Nanobody mutations at a helix-and-loop surface of archaeal Rpo4

The site on Rpo4, a subunit of archaeal DNA-directed RNA polymerase, posed a problem of mixed chemistry. Leucines and tyrosines on its helices lay among charged side chains and loop backbone, so a binder had to cover nonpolar surface without leaving polar groups unpartnered. Every structure and every gain, loss or lack of change described here was computed, not measured.

Target sequence: MIGKRVLSQEPVTLAEVKELTEAREKEGELTYEQTLTMDYCNKFAKLDKKKAEELIAEVEGLEKLSRRHAISLSDLLPSNADEIKLLFSKEHFVLSDEEISKLLDIVGKYKG

Starting nanobody: EVQLVESGGGLVQAGGSLRLSCVASGITGDSLMQAWYRQPPGNERDWVATIIGSLTEHADSVKGRFTVSRDNAKNTLYLQMNSLEPEDTATYYCWDGKYLIWGQGTLVTVSS

Modelled complex:
């Protein structure tokens, strides 16, 4: 029990992973599994790192949400209320209609 | 420490079904993005399905036959595989995209 959760890594955006793996690829340092991770990020990351961090900063202004929630919003860029509800369906909180609308407004600035 | 362990692989006849499990340890319910990959003998490891919260995406080759799901209470990722075909023969790996860790794989063999 002690130690199992003390050294947990923090989650990262797909955009950040993409940038890190591309830098390591230029140096010839990717393992096979890291190459697979880079390939996933190239196919599925929706924002560059700068935009992802801007979105995260806006989302972290909301009282119920933390960095890991903002990271998920950055990676998914949900298009409607139902996707936001499904994304957070297993959290210990419930977002109000007003909070969901605010998230859609924030995310909408980065869809395009 | 964070670990992913797959199980549930084995030999199955074409047309049959299997359910794979991936138990995570050292990860809290805070990780919201996990995926399945598979590596056919002698080939590259390919993406199969991703789950983020309750949202799922599947590769075209498995849509309608495979379903990814997750039980947060058991910290377990599942892949339900129906209507199995010989080309589904592969080692199946789970992947956590936020902690960037892979499981060690479970072998599925589909005989004609």
């Amino acid at each position: 029990m002690i130690g199992k959760r003390v050294l947990s890594q923090e989650p990262v955006t797909l955009a950040e992973v993409k940038e890190l793996t591309e830098a390591r690829e230029k140096e010839g340092e990717l393992t096979y599994e890291q190459t697979l991770t880079m390939d996933y990020c190239n196919k599925f990351a929706k924002l560059d790192k700068k935009k992802a961090e801007e979105l995260i900063a806006e989302v972290e202004g909301l009282e119920k949400l933390s960095r890991r929630h903002a990271i998920s919003l950055s990676d998914l860029l949900p298009s409607n209320a139902d996707e936001i509800k499904l994304l957070f369906s297993k959290e210990h909180f419930v977002l109000s209609d007003e909070e969901i609308s605010k998230l859609l407004d924030i995310v909408g600035k980065y869809k395009g | 420490e964070v670990q992913l362990v797959e199980s549930g692989g084995g030999l199955v006849q074409a047309g049959g079904s299997l359910r794979l499990s991936c138990v995570a340890s050292g990860i809290t319910g805070d990780s919201l993005m996990q995926a399945w990959y598979r590596q056919p003998p002698g080939n590259e490891r390919d993406w199969v399905a991703t789950i983020i919260g309750s949202l799922t995406e599947h590769a075209d080759s498995v849509k309608g036959r495979f379903t990814v799901s997750r039980d947060n209470a058991k910290n377990t990722l599942y892949l339900q595989m129906n209507s199995l075909e010989p080309e589904d023969t592969a080692t199946y790996y789970c992947w956590d995209g936020k902690y960037l860790i892979w499981g060690q794989g479970t072998l599925v063999t589909v005989s004609s």

Numbering runs sequentially along each chain, without an antibody scheme. In the starting model, the nanobody's Met33, Trp47, Thr50 and Trp95 surrounded target Tyr40, while its Glu44, Arg45 and Trp102 met the helix bearing target Tyr32, Glu33 and Leu36. CDR2 lay against target Leu86 and Leu87, and CDR3 reached target Pro11, Val12 and Asp75.

Each candidate was compared with the parent sequence, meaning the best design up to that point. Mutated residues always belong to the nanobody, and their contact partners to the target.

1. S54D changed a CDR2 serine that lay against target Leu86, shared a backbone hydrogen bond with it and also bonded to Ser89. The mutation was predicted to boost binding. Asp54 kept those interactions and added a salt bridge to target Lys90, which probably explained the gain. This candidate became the parent sequence.

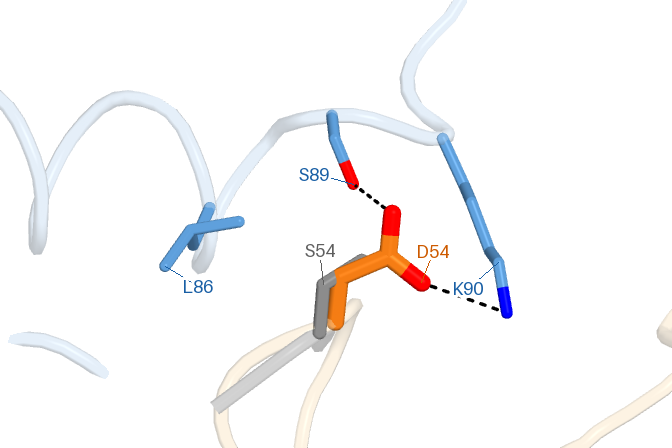
S54D is shown with target Leu86, Ser89 and Lys90, with the old side chain gray, the new one orange and target residues blue, as in all close-ups. Dashes in these pictures mark polar contacts in a single prediction; the text counts only contacts that most of the models share.

2. D30Y+W95Y replaced a CDR1 aspartate, salt-bridged to target Arg68 but near the like charge of Glu91, and a CDR3 tryptophan resting on Thr37 and Tyr40. Predicted binding diminished sharply, and the complex could not be modelled with confidence. Either the lost charge or the smaller ring could have been responsible. Neither mutation was kept.

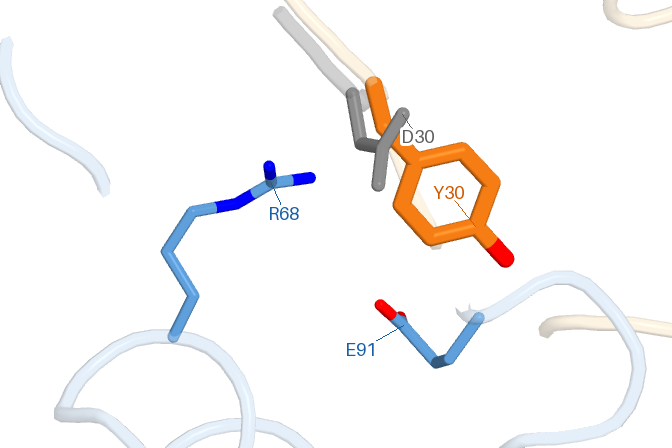
D30Y is shown near target Arg68 and Glu91.

3. L100M altered the CDR3 leucine in contact with target Val17. It was predicted to diminish binding and was dropped. Methionine still reached Val17, while around target Lys90 the nanobody gained a contact from Asp54 and lost a backbone hydrogen bond from Arg70. These changes gave no clear explanation, though a more flexible chain may have fitted less snugly.

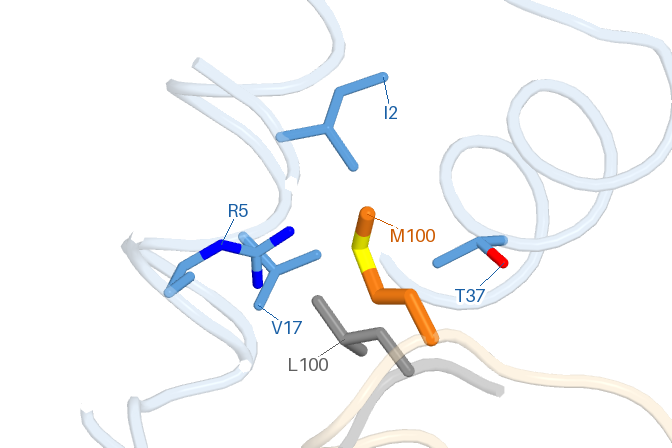
L100M is shown with target Ile2, Arg5, Val17 and Thr37.

4. L32D put a charge in place of a CDR1 leucine that touched target Pro11. Predicted binding was essentially unchanged, so the parent sequence stayed. Asp32 hydrogen-bonded to target Ser72; elsewhere, nanobody Asp54 gained contact with Lys90 and Ile52 lost contact with Leu87. The new polar interaction may have roughly offset the lost nonpolar ones.

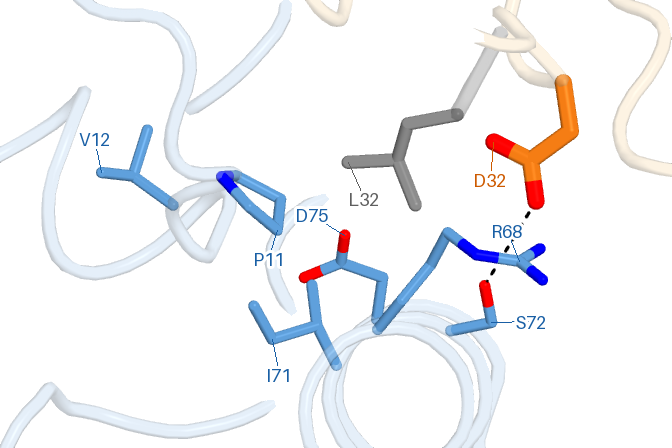
L32D is shown among target Pro11, Arg68, Ile71, Ser72 and Asp75.

5. Y99G removed a CDR3 side chain that only grazed target Leu7 and Ser8. The candidate was predicted to diminish binding greatly, had no reliable docked structure and was discarded. Such light contacts did not account for the loss. Glycine may have made the loop too flexible to hold its neighbours in place.

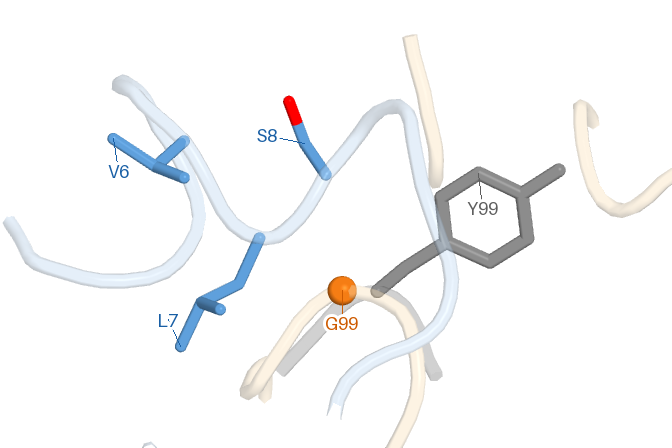
Y99G is shown beside target Val6, Leu7 and Ser8.

6. I52V+L55N changed two CDR2 residues: Ile52 contacted target Leu76 and Leu87, and Leu55 contacted Glu83, Leu86 and Leu87. Together they were predicted to diminish binding severely, leaving the binding mode uncertain, and were rejected. Shortening one side chain and making the other polar probably left the leucine patch poorly covered, although their effects could not be separated.

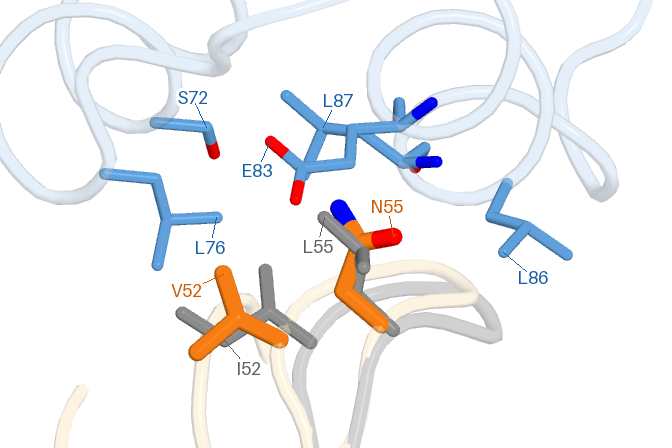
I52V+L55N is laid onto the parent's pose, with target Leu76, Glu83, Leu86 and Leu87.

7. D30I+L55P replaced the aspartate paired with target Arg68 and the leucine lying on Glu83, Leu86 and Leu87. A large drop in binding was predicted, with no trustworthy placement of the nanobody, and the parent sequence stood. Isoleucine could not form a salt bridge, and proline would have restricted the CDR2 backbone; either might have mattered.

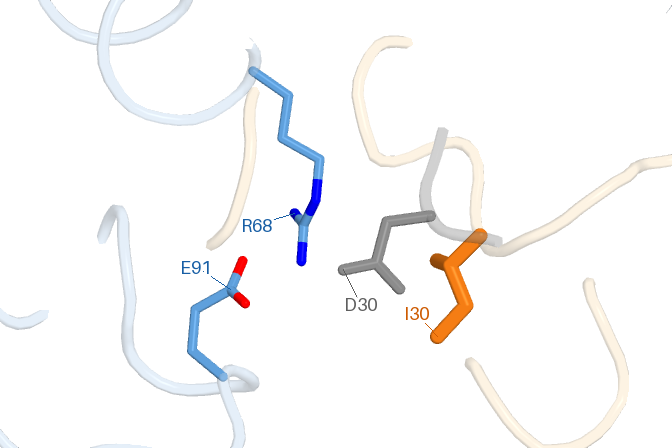
D30I is laid onto the parent's pose near target Arg68 and Glu91.

8. D54G+L55N altered adjacent CDR2 residues, the aspartate that engaged target Leu86, Ser89 and Lys90 and the leucine beside Glu83, Leu86 and Leu87. This pair was predicted to diminish binding and was not retained. The nanobody shifted, leaving Gly54 just brushing Leu86 and Asn55 just brushing Glu83. Fresh contacts, including nanobody Leu32 with target Leu87, apparently did not make up for the loosened CDR2.

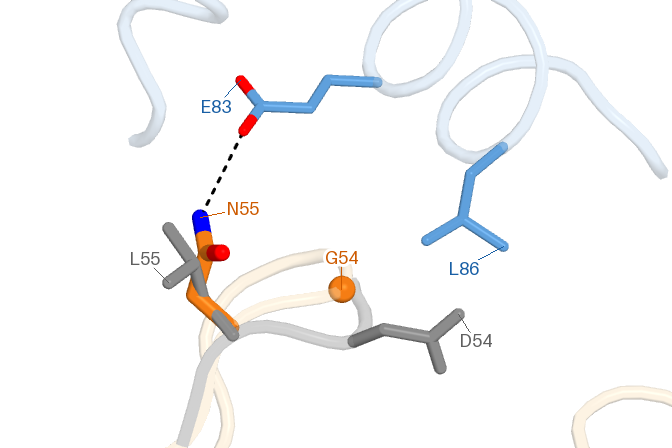
D54G+L55N is shown with target Glu83 and Leu86, with the old binder laid onto the new pose.

9. W95L exchanged the CDR3 tryptophan on target Thr37 and Tyr40 for leucine. The mutation was predicted to diminish binding heavily, gave no dependable complex and was dropped. Since leucine is also nonpolar, the position probably needed the broad, flat indole ring, and not hydrophobicity alone.

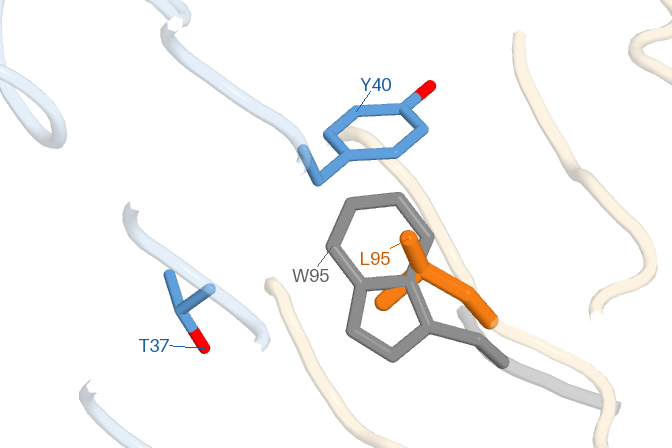
W95L is shown against target Thr37 and Tyr40.

10. D30Y+T50Y introduced tyrosines at the partner of target Arg68 and at a CDR2 threonine hydrogen-bonded to target Tyr40. Computed binding diminished steeply, the docking became uncertain, and both were discarded. A bulky ring may have crowded Tyr40, but the loss of the Asp30 salt bridge was an equally possible cause.

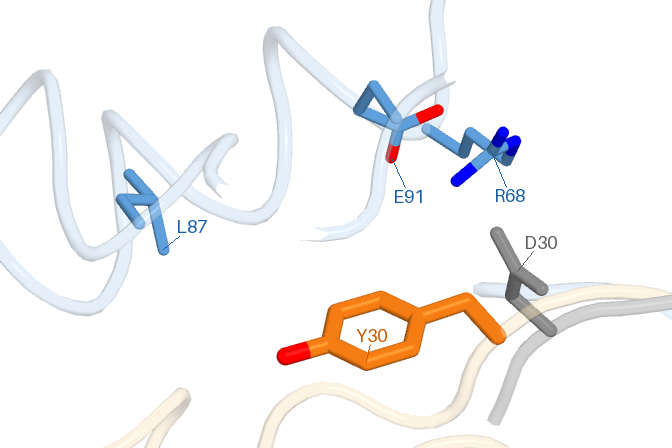
D30Y is shown with target Arg68, Leu87 and Glu91.

11. L55K changed only the leucine touching target Glu83, Leu86 and Leu87. It was predicted to diminish binding drastically, with no convincing bound arrangement, and was rejected. Although Glu83 offered an opposite charge, the surrounding leucines probably made a poor environment for lysine. This reading also fitted the losses in candidates carrying asparagine here.

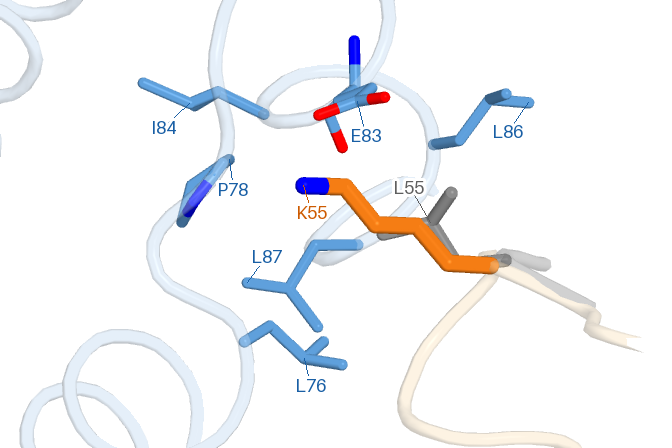
L55K is laid onto the parent's pose among target Leu76, Glu83, Leu86 and Leu87.

12. M33V shortened the CDR1 methionine that contacted target Leu14 and Tyr40. Here the prediction was for greatly diminished binding, without a well-defined complex, so methionine stayed. Valine, short and branched near the backbone, probably could not reach far enough to cover both target residues.

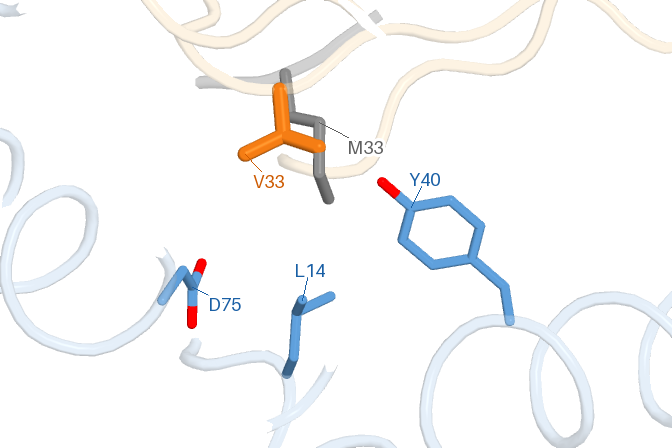
M33V is shown with target Leu14, Tyr40 and Asp75.

13. I52L+K98N changed the CDR2 isoleucine on target Leu76 and Leu87 and a CDR3 lysine that, in the parent sequence, touched only Pro11. The candidate was predicted to boost binding greatly and became the new parent sequence. Leu52 retained Leu87. Asn98 kept Pro11, bonded to the Val12 backbone through both its main chain and its side chain, and hydrogen-bonded to Asp75. Nanobody Tyr99 also settled against target Glu10 and Pro11. This network was a plausible source of the gain, but neither mutation was tested alone.

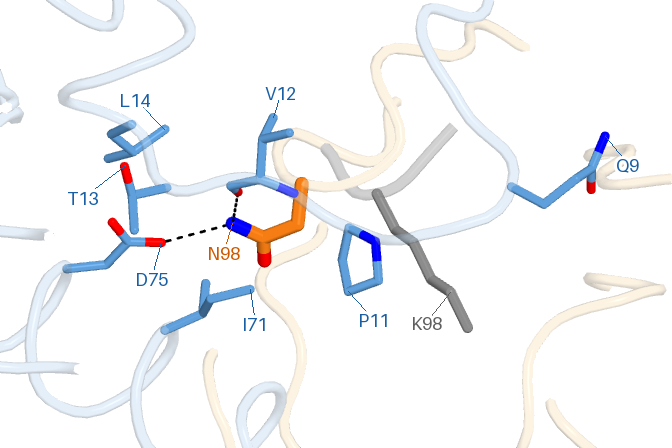
K98N is shown with target Pro11, Val12, Ile71 and Asp75.

14. G53A added a methyl group to a CDR2 glycine that lightly touched target Leu86 and Leu87. It was predicted to diminish binding and was set aside. Ala53 made contact with Leu87, while nanobody Arg70 lost its backbone hydrogen bond to target Lys90. The loop may have needed glycine's small size or conformational freedom more than the added contact.

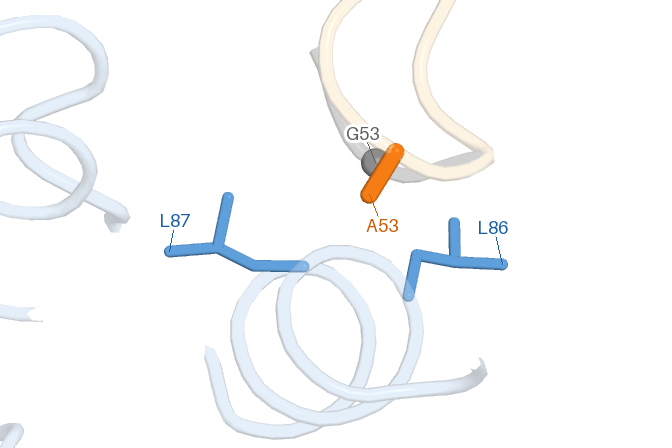
G53A is shown beside target Leu86 and Leu87.

15. G97F+Y99L altered a CDR3 glycine at the fringe of target Leu14 and Val17, and the tyrosine now lying along Gln9, Glu10 and Pro11. Predicted binding was much diminished, and the pair was dropped. Phe97 reached Leu14 and Tyr40, but nanobody Trp95 lost Tyr40, and Leu99 retained only Gln9. The new ring may have displaced the tryptophan, though reduced coverage of the target loop could also have contributed.

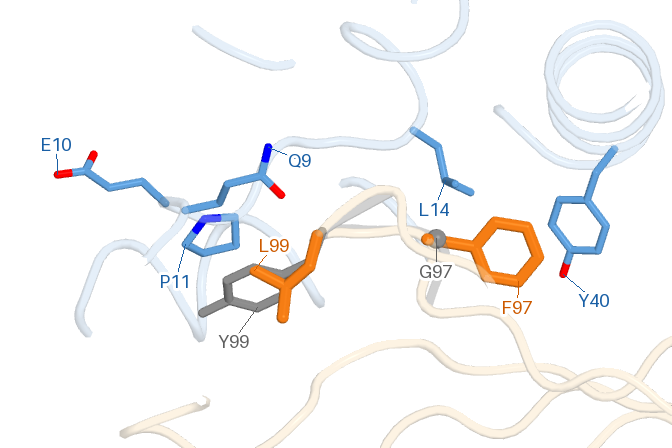
G97F+Y99L is shown with target Gln9, Glu10, Pro11, Leu14 and Tyr40.

16. T50P replaced the threonine hydrogen-bonded to target Tyr40. This mutation was predicted to diminish binding by a wide margin and was not kept. Pro50 touched Tyr40 without bonding to it. Nanobody Trp47 moved from target Tyr40 to Lys43, and Leu32 from Pro11 and Arg68 to Ser72. Losing the hydroxyl and constraining the backbone probably unsettled the arrangement around Tyr40.

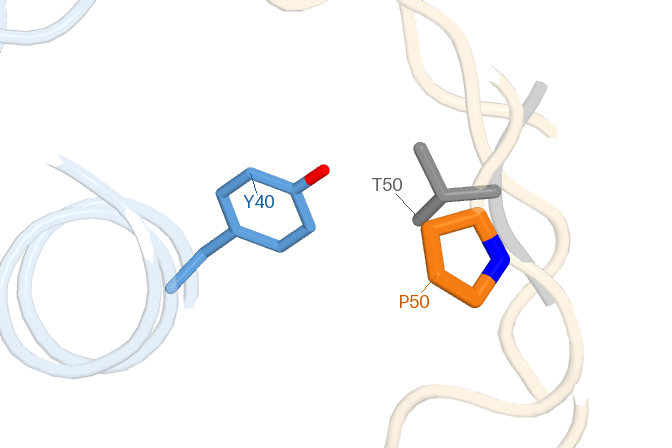
T50P is shown next to target Tyr40.

17. Y99R exchanged the tyrosine along target Gln9, Glu10 and Pro11 for arginine. The change was predicted to boost binding, and this candidate became the parent sequence. Arg99 lay against Ser8 and Pro11 and hydrogen-bonded to the Gln9 backbone. A long side chain with a hydrogen-bond donor seemed to suit this loop, even though nanobody Arg70 lost its bond to target Lys90.

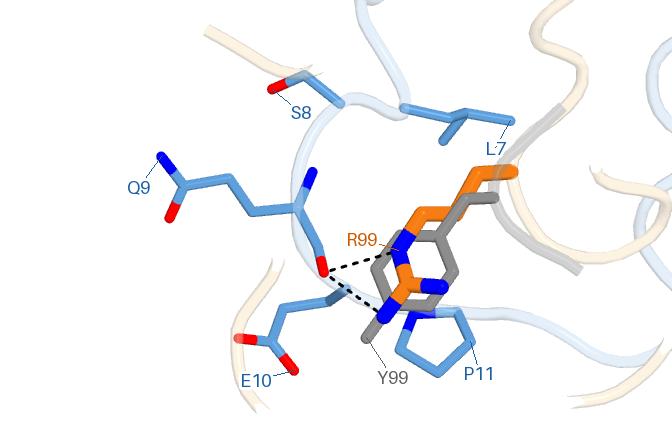
Y99R is shown along target Ser8, Gln9, Glu10 and Pro11.

18. D30N+G53L changed the aspartate, by now only skimming target Arg68, and the glycine next to Leu86 and Leu87. The combination was predicted to diminish binding and was rejected. Asn30 remained peripheral, whereas Leu53 reached Ser72, Leu87 and Phe88. Among other rearrangements, nanobody Asp54 lost its packing and backbone bond with target Leu86, and Trp47 lost Tyr40. As with alanine, bulk at position 53 may have disturbed CDR2, although G53L was not isolated.

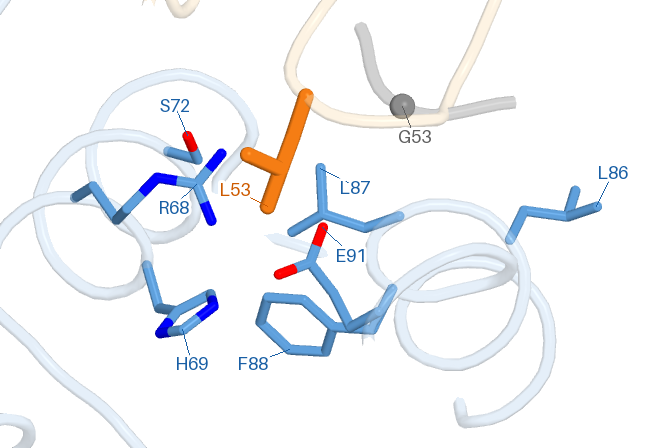
G53L is shown with target Ser72, Leu86, Leu87 and Phe88.

19. N98R+R99L replaced the asparagine engaging target Pro11, Val12 and Asp75 and the arginine engaging Ser8, Gln9 and Pro11. Binding was predicted to diminish, so the parent sequence remained. Arg98 formed a salt bridge with Asp75 and a hydrogen bond with Ser72, while Leu99 touched only Gln9. Nanobody Val2 and Leu32 also lost contacts. The salt bridge apparently did not repay the pair's lost bonds to the target backbone.

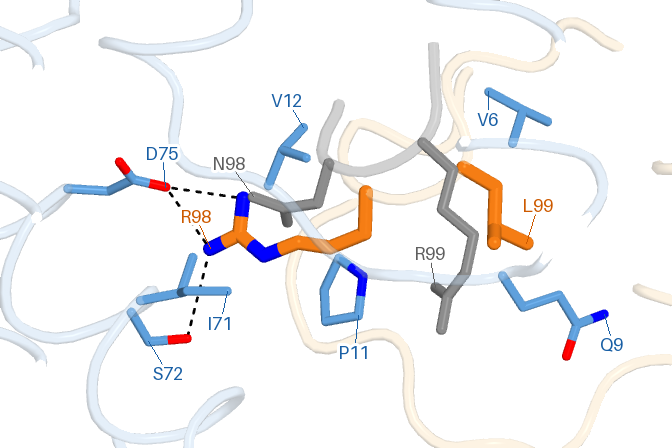
N98R+R99L is shown with target Gln9, Pro11, Val12, Ser72 and Asp75.

The best design was candidate 17, carrying I52L+S54D+K98N+Y99R. Together these mutations were predicted to boost binding greatly over the starting nanobody, and its interface was modelled with confidence.

Final nanobody: EVQLVESGGGLVQAGGSLRLSCVASGITGDSLMQAWYRQPPGNERDWVATILGDLTEHADSVKGRFTVSRDNAKNTLYLQMNSLEPEDTATYYCWDGNRLIWGQGTLVTVSS

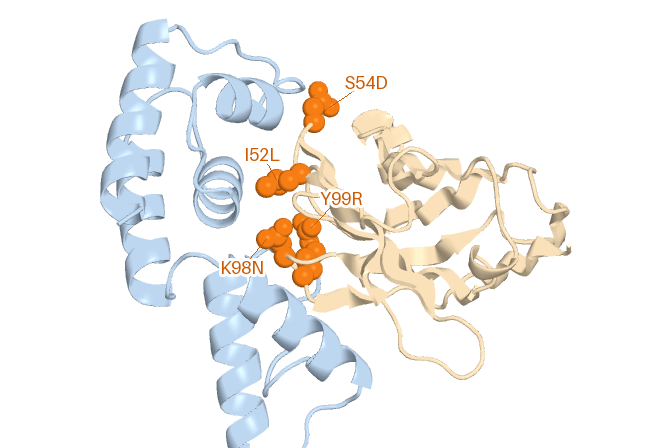
The final complex is shown with the target pale blue, the nanobody pale orange and side chains that differ from the start as orange spheres.

The predictions favored a binder that covered two nonpolar patches and made polar bonds to the adjoining loops. Around target Tyr40, this meant a long nonpolar Met33, a broad aromatic Trp95 and a small hydrogen-bonding Thr50, with Leu100 on nearby target Val17. On the patch formed by target Leu76, Leu86 and Leu87, it meant aliphatic side chains at nanobody positions 52 and 55, with glycine between them at 53.

At the loops, the predictions favored an acidic residue at nanobody position 54 for target Lys90, and arginine at 99 for the Gln9 backbone. Asparagine at 98, bridging target Val12 and Asp75, also looked favorable, although it arrived together with Leu52. Nanobody position 32 tolerated either leucine or aspartate, and position 30 was never changed alone. Framework Glu44, Arg45, Trp47 and Trp102 persisted at the interface but were untested.

The changes to avoid, on these predictions, were smaller side chains at nanobody positions 33 and 95, proline at 50, charged or polar groups at 55, added bulk at 53 and perhaps 97, and glycine at 99. New contacts generally did not help when they came at the cost of the packing around target Tyr40 or the hydrogen bonds to the target's loop backbone.